# Nanobody variants against an mRNA interferase

The target is an mRNA interferase from Eubacteriales.

Target sequence: MVEIKRGDIYLAKLDPVIYPEPDTGNPVLIIQNDIANQYAPTTIVAAITSQTSKVKLPTRINLNDKRFGLHKDSVILLEQIRTIDKNLLREKIGSIDEATMQKVSDALMISQGIK

Starting nanobody, numbered sequentially along the chain: EVQLLESGGGEVQPGGSLRLSCAASGFTFSKSRMSWYRQAPGKQREWVSTIGVSDNTNYAESVKGRFTISRDNAKNTLYLQMSSLRAEDTAVYYCAAFENLLDGPGSEELNMKVYWGQGTLVTVKP

Folding the sequences together gives this model.
Amino acid sequence: MVEIKRGDIYLAKLDPVIYPEPDTGNPVLIIQNDIANQYAPTTIVAAITSQTSKVKLPTRINLNDKRFGLHKDSVILLEQIRTIDKNLLREKIGSIDEATMQKVSDALMISQGIK
Amino acid sequence: EVQLLESGGGEVQPGGSLRLSCAASGFTFSKSRMSWYRQAPGKQREWVSTIGVSDNTNYAESVKGRFTISRDNAKNTLYLQMSSLRAEDTAVYYCAAFENLLDGPGSEELNMKVYWGQGTLVTVKP
Repeated sequence: MVEIKRGDIYLAKLDPVIYPEPDTGNPVLIIQNDIANQYAPTTIVAAITSQTSKVKLPTRINLNDKRFGLHKDSVILLEQIRTIDKNLLREKIGSIDEATMQKVSDALMISQGIK
Repeated sequence: EVQLLESGGGEVQPGGSLRLSCAASGFTFSKSRMSWYRQAPGKQREWVSTIGVSDNTNYAESVKGRFTISRDNAKNTLYLQMSSLRAEDTAVYYCAAFENLLDGPGSEELNMKVYWGQGTLVTVKP
């Protein structure tokens, strides 16, 4: 049993019709708090994309491969969050540091109209 | 065709050290994200460490400070230096490589394929 934590990056099987093979998945960032991660059957994730041509928004956090093992052009999209069943999670592929998670938290508050 | 072959496993006493190697072929090694995973008997395979294209590293909390991931692009070889080994480190260790899958209209979501090696057994004796 894999114990998921806020700040983890996982592959999630979100597009099984397009990518039916079991060894594929979408990288997602776990943003749900760890109490809920421990007890709920679901978790909350933010999408990660490799599209670098998108308009820069305060709800988006650029990653580089120096911190997280992801492709250096990866962007976390805090405007694209979703609740998913934990059974859609496959392999953990990395985690992000606390300083970057603080930026994620700020972007999420902007996305939700809190600040 | 991607091929990954681990080696360097064996038996070691608690507190000991081992270095695992993963020989890779069939892809551009220097441009690939690589990881180590492990699977103990009766448990799910768990992430251990990742090294990115720029040689940035990331570690599971349980191995931080004890394990070091590295690679040699000239030899197409990934390494895991393990030290201060404990009984809970006993597992089959797997090398993994990741390929980005970019397709579909408006290709906004990243998809990835994982390639696995066959594994090498590490046993930490009591």

Every structure and binding outcome here is computed, and none has been checked by experiment.

## N56G

Binder N56, in CDR2, rests against target D65 and K66 and hydrogen bonds to their backbone. With glycine here, predicted affinity is higher, and this variant becomes the reference. G56 only grazes target D65, K66 and G69, so contacts do not explain the gain. Glycine may let the loop turn with less strain.

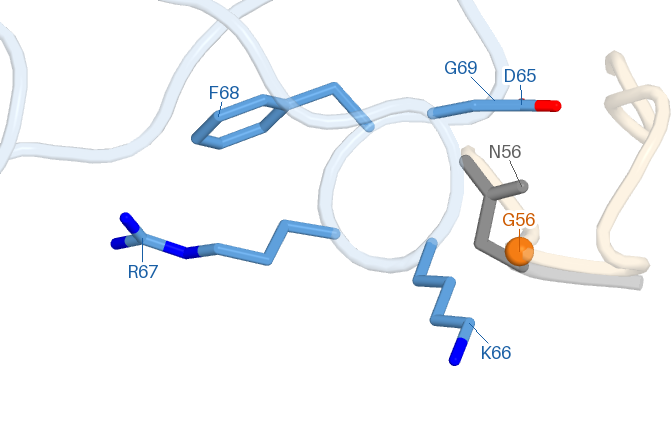
N56G beside target D65, K66 and G69, with the old side chain gray, the new residue orange and the target blue. In every panel, a dashed line is a polar contact in that particular model; the text counts only contacts that most of the models share.

## N111W

In CDR3, binder N111 lies against target Y19 and G25, hydrogen bonding to the G25 backbone and to N26. Tryptophan ranks about the same and is not kept. Its ring spreads over target D15, Y19 and T24 through N26, perhaps making up in buried surface what it loses in hydrogen bonds.

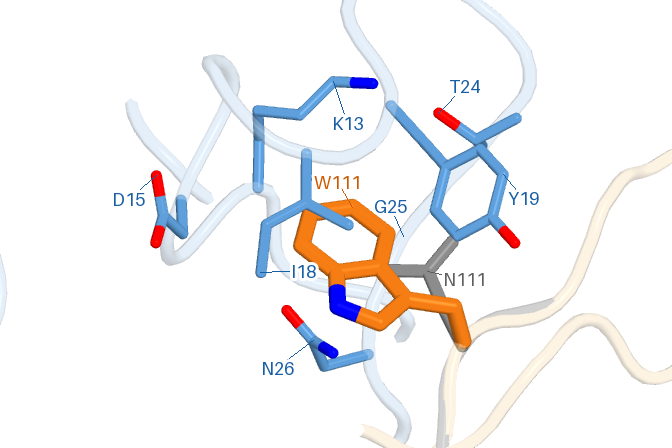
N111W with target D15, Y19, T24, G25 and N26.

## M112S

The side chain of binder M112, also in CDR3, sits on target L11 and P27, while its backbone pairs with target G25. Serine brings a large predicted loss and is dropped. The variant has no reliably modelled bound position, so its contacts cannot be read. A small polar side chain probably leaves this hydrophobic patch poorly covered.

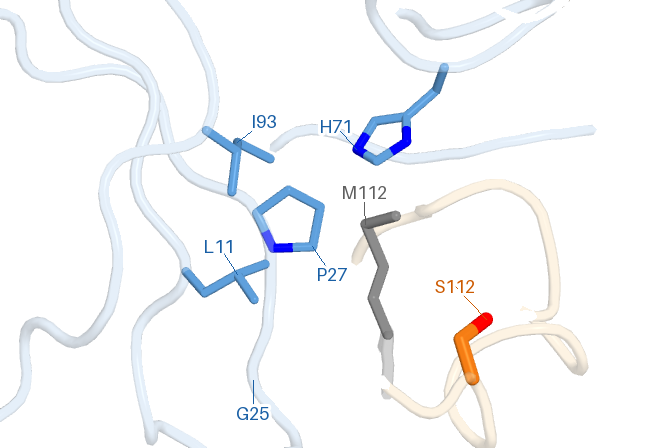
M112S laid onto the reference pose, near target L11, G25 and P27.

## M112F

Phenylalanine now replaces the same methionine over target L11 and P27. The variant is predicted to bind better, making N56G/M112F the reference. The ring keeps those contacts and reaches target H71, with the backbone bond to G25 intact, which suggests that it fills the site more fully. Elsewhere, binder E108 gains a backbone pairing with target S50, while some contacts go, including the bond from binder N111 to target G25.

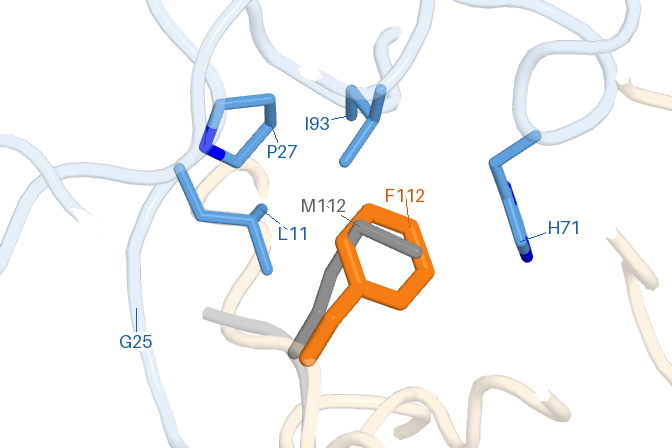
M112F among target L11, G25, P27, H71 and I93.

## S54R

Binder S54, in CDR2, touches target D65 and hydrogen bonds to it through both backbone and side chain. Arginine leaves predicted affinity essentially unchanged, so serine stays. R54 retains the backbone bond, leans on target K66 and forms a salt bridge with target D73. This looks like an even trade of polar interactions.

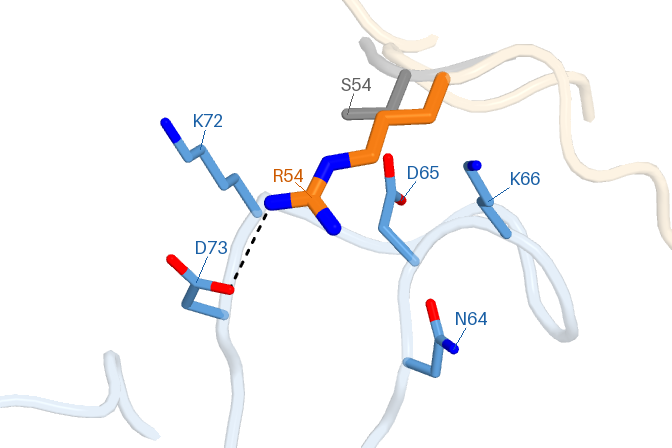
S54R with target D65, K66 and D73.

## G52R

Nearby in CDR2, binder G52 makes only glancing contact with target D65 and G69. The arginine variant ranks far lower and is set aside. R52 presses against target R67, bringing positive charges together. Binder T50, S54 and N58 also lose contacts with target G69, D65 and F68, respectively. Repulsion and added bulk may both disturb the loop.

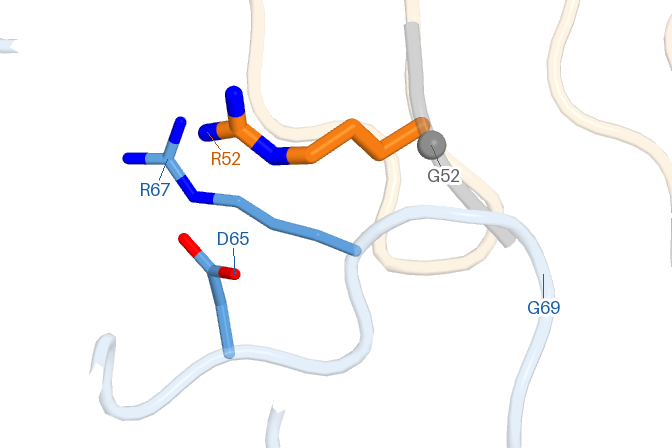
G52R beside target D65, R67 and G69.

## R33M

Binder R33, in CDR1, lies on target I93 and hydrogen bonds to the backbones of G69 and I93. Methionine gives a predicted gain, and the reference becomes N56G/M112F/R33M. M33 settles against target L70 and H71 instead.

CDR2 adjusts as well. Binder V53 pairs its backbone with target L70 and touches H71, and binder N58 trades packing against target F68 for a bond to its backbone. Binder T50 loses its contact with target G69, and S54 its backbone bond to target D65. An uncharged, hydrophobic side chain plausibly suits this surface and lets CDR2 lie along it.

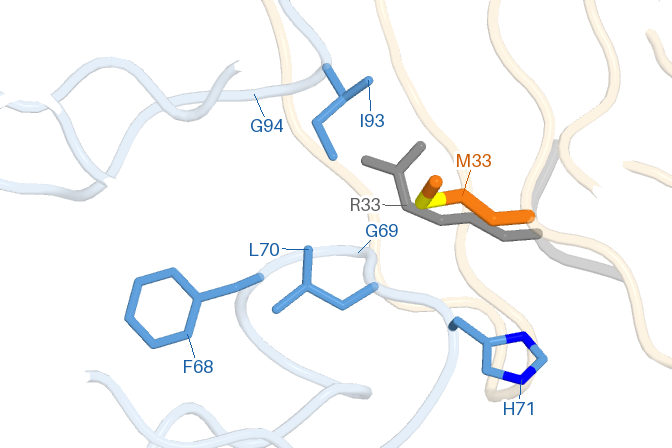
R33M with target G69, L70, H71 and I93.

## D103N

Binder D103, in CDR3, forms a salt bridge with target K72. Its neutral counterpart, asparagine, is predicted to bind about as well and is not adopted. N103 hydrogen bonds to the same lysine, so the charge itself seems dispensable.

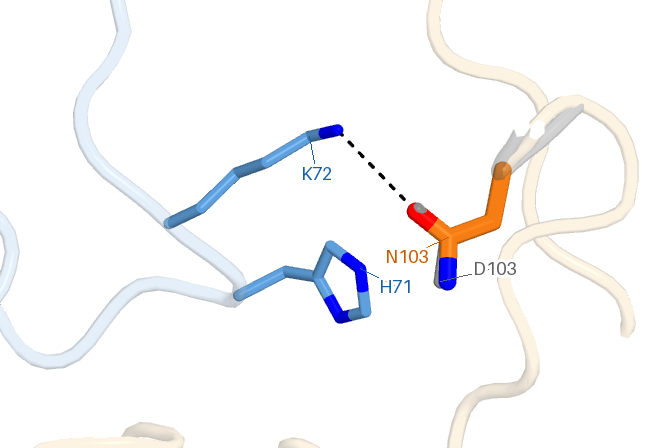
D103N near target H71 and K72.

## F112Y

This mutation adds a hydroxyl to binder F112, whose ring covers target L11, P27 and H71. The ranking holds steady, and phenylalanine remains. Tyrosine preserves the packing and the backbone bond to target G25, and adds a hydrogen bond to H71. That bond may only repay the cost of taking the hydroxyl out of water.

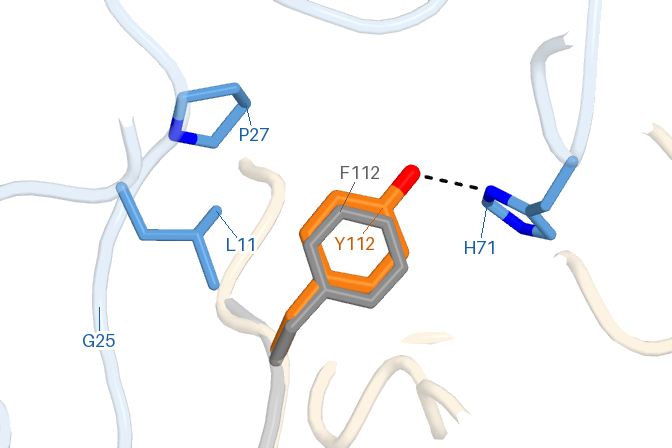
F112Y among target L11, G25, P27 and H71.

## L110F

In CDR3, binder L110 contacts target P27, T49 and S50, and its backbone bonds to target N26. Phenylalanine produces no clear predicted gain or loss, so leucine is retained. The ring keeps these contacts and extends to target I48, H71, K72 and S74. There appears to be room here, but little reward for filling it.

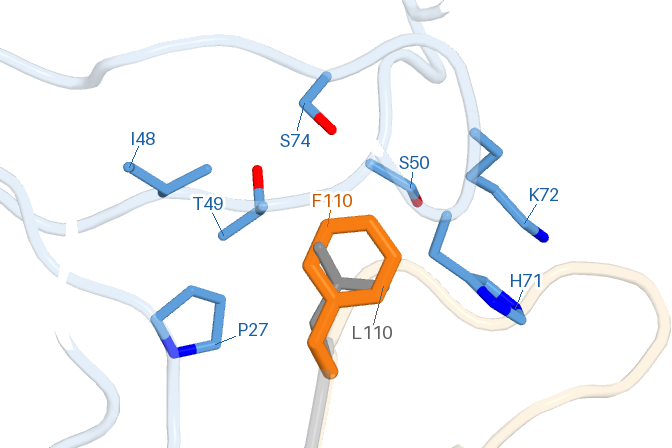
L110F with target P27, I48, T49, S50, H71, K72 and S74.

## F112S

Serine takes the place of binder F112 and its ring contacts with target L11, P27 and H71. The mutation is predicted to weaken binding and is not carried forward. S112 still touches L11 and pairs with the target G25 backbone, but no longer reaches P27 or H71. New bonds from binder E109 and N111 to target N26 apparently cannot compensate. As with M112S, the likely cause is lost hydrophobic bulk.

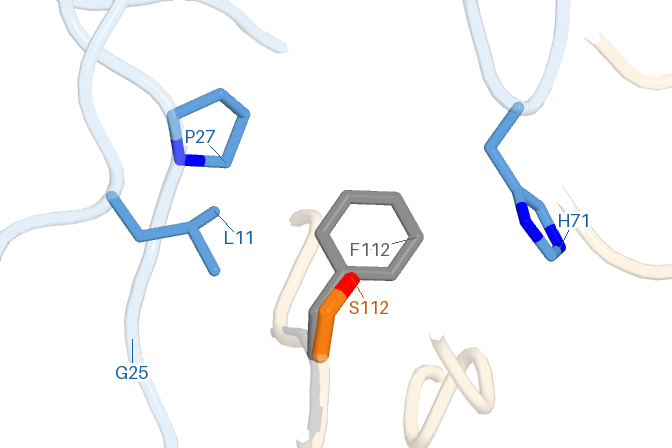
F112S beside target L11, G25, P27 and H71.

## V53P

Binder V53, in CDR2, rests on target H71 and shares a backbone hydrogen bond with target L70. Proline ranks level with the reference, which is unchanged. Having no backbone NH, it keeps the H71 contact without the L70 bond, and binder S107 also loses its bond to target S50. Neither bond seems essential.

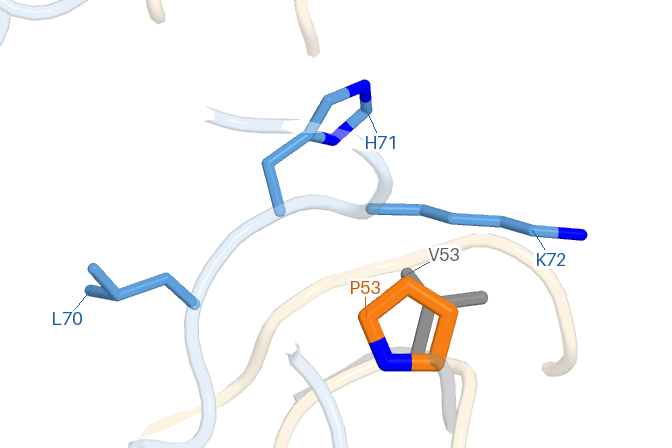
V53P with target L70, H71 and K72.

## V53I

Isoleucine slightly lengthens the same valine beside target L70 and H71. Predicted affinity is similar, and valine stays. I53 also touches H71 without bonding to L70, which argues that this bond alone does not account for the predicted gain from R33M.

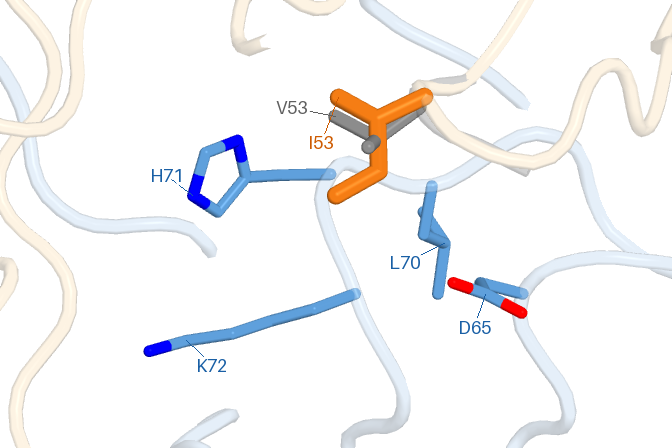
V53I near target D65, L70, H71 and K72.

## E108S

Binder E108, in CDR3, holds target S50 through its backbone, while its side chain touches and hydrogen bonds to target T52. Shortening it to serine is neutral in the prediction, and the reference stands. S108 loses the bond to T52 but still touches it and retains the S50 bonds, so the main chain probably does most of the work.

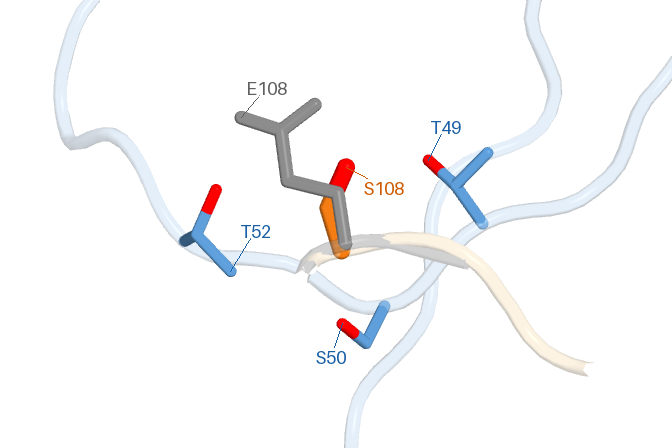
E108S with target T49, S50 and T52.

## L102N

Binder L102, in CDR3, leans on target Y19. The asparagine variant ranks alongside the reference without replacing it. A hydrogen bond to Y19 takes over from the packing, and tyrosine, with both a ring and a hydroxyl, seems to accept either partner.

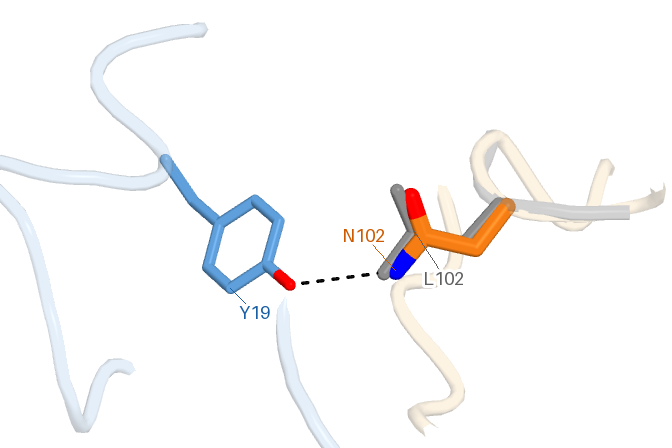
L102N beside target Y19.

## T57R

In CDR2, binder T57 only skims target K66 through G69. Arginine makes no appreciable difference to predicted binding and is left out. It stays just as peripheral, which may be why this position accepts a side chain that position 52 does not.

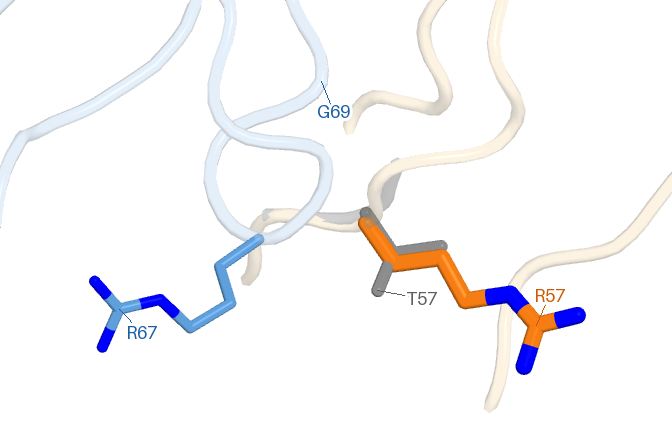
T57R near target R67 and G69.

## S54E

Binder S54 now hydrogen bonds to target D65 and touches K66. With glutamate the ranking is much the same, and serine is kept. E54 hardly engages the target, and the salt bridge from binder D103 to target K72 disappears. New contacts, such as binder N58 against target F68, may offset these losses, or the lost interactions may be worth little.

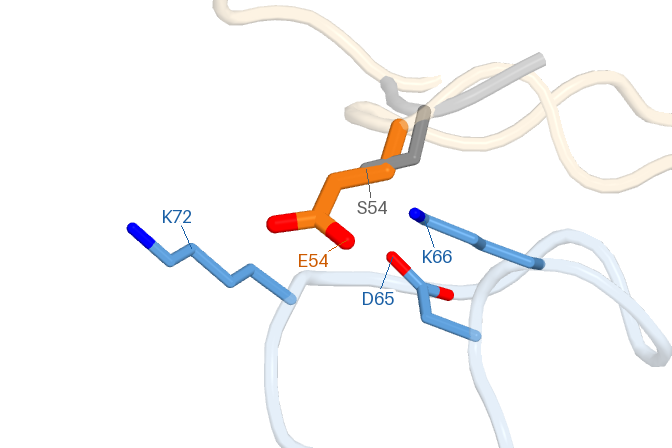
S54E with target D65, K66 and K72.

## R33M/N56G/M112F

The best design overall carries these three mutations and is predicted to bind far better than the start, with a confidently modelled interface.

Final sequence: EVQLLESGGGEVQPGGSLRLSCAASGFTFSKSMMSWYRQAPGKQREWVSTIGVSDGTNYAESVKGRFTISRDNAKNTLYLQMSSLRAEDTAVYYCAAFENLLDGPGSEELNFKVYWGQGTLVTVKP

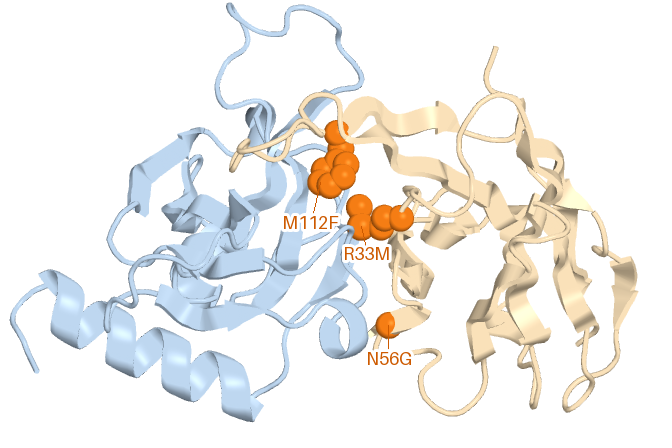
The whole complex, with the target pale blue, the binder pale orange and R33M/N56G/M112F marked as orange spheres.

The predictions favor a binder that follows the target's backbone and covers the nonpolar patches beside it. Binder E108, F112 and V114 pair with the main chain of target S50, G25 and D23, respectively. Framework residues Y37, W47 and W116 lie along target E91 through G94, although no variant tests their importance.

The clearest preference is for a large hydrophobic side chain at binder position 112, over target L11 and P27, with phenylalanine or tyrosine favored. Methionine is preferred to arginine at 33, beside target L70 and H71, and glycine to asparagine at 56. Binder positions 53, 54, 57, 102, 103, 108, 110 and 111 tolerate the substitutions tried, but extra contacts there bring no clear predicted gain. The changes to avoid, by these predictions, are serine at 112 and arginine at 52, where it meets target R67.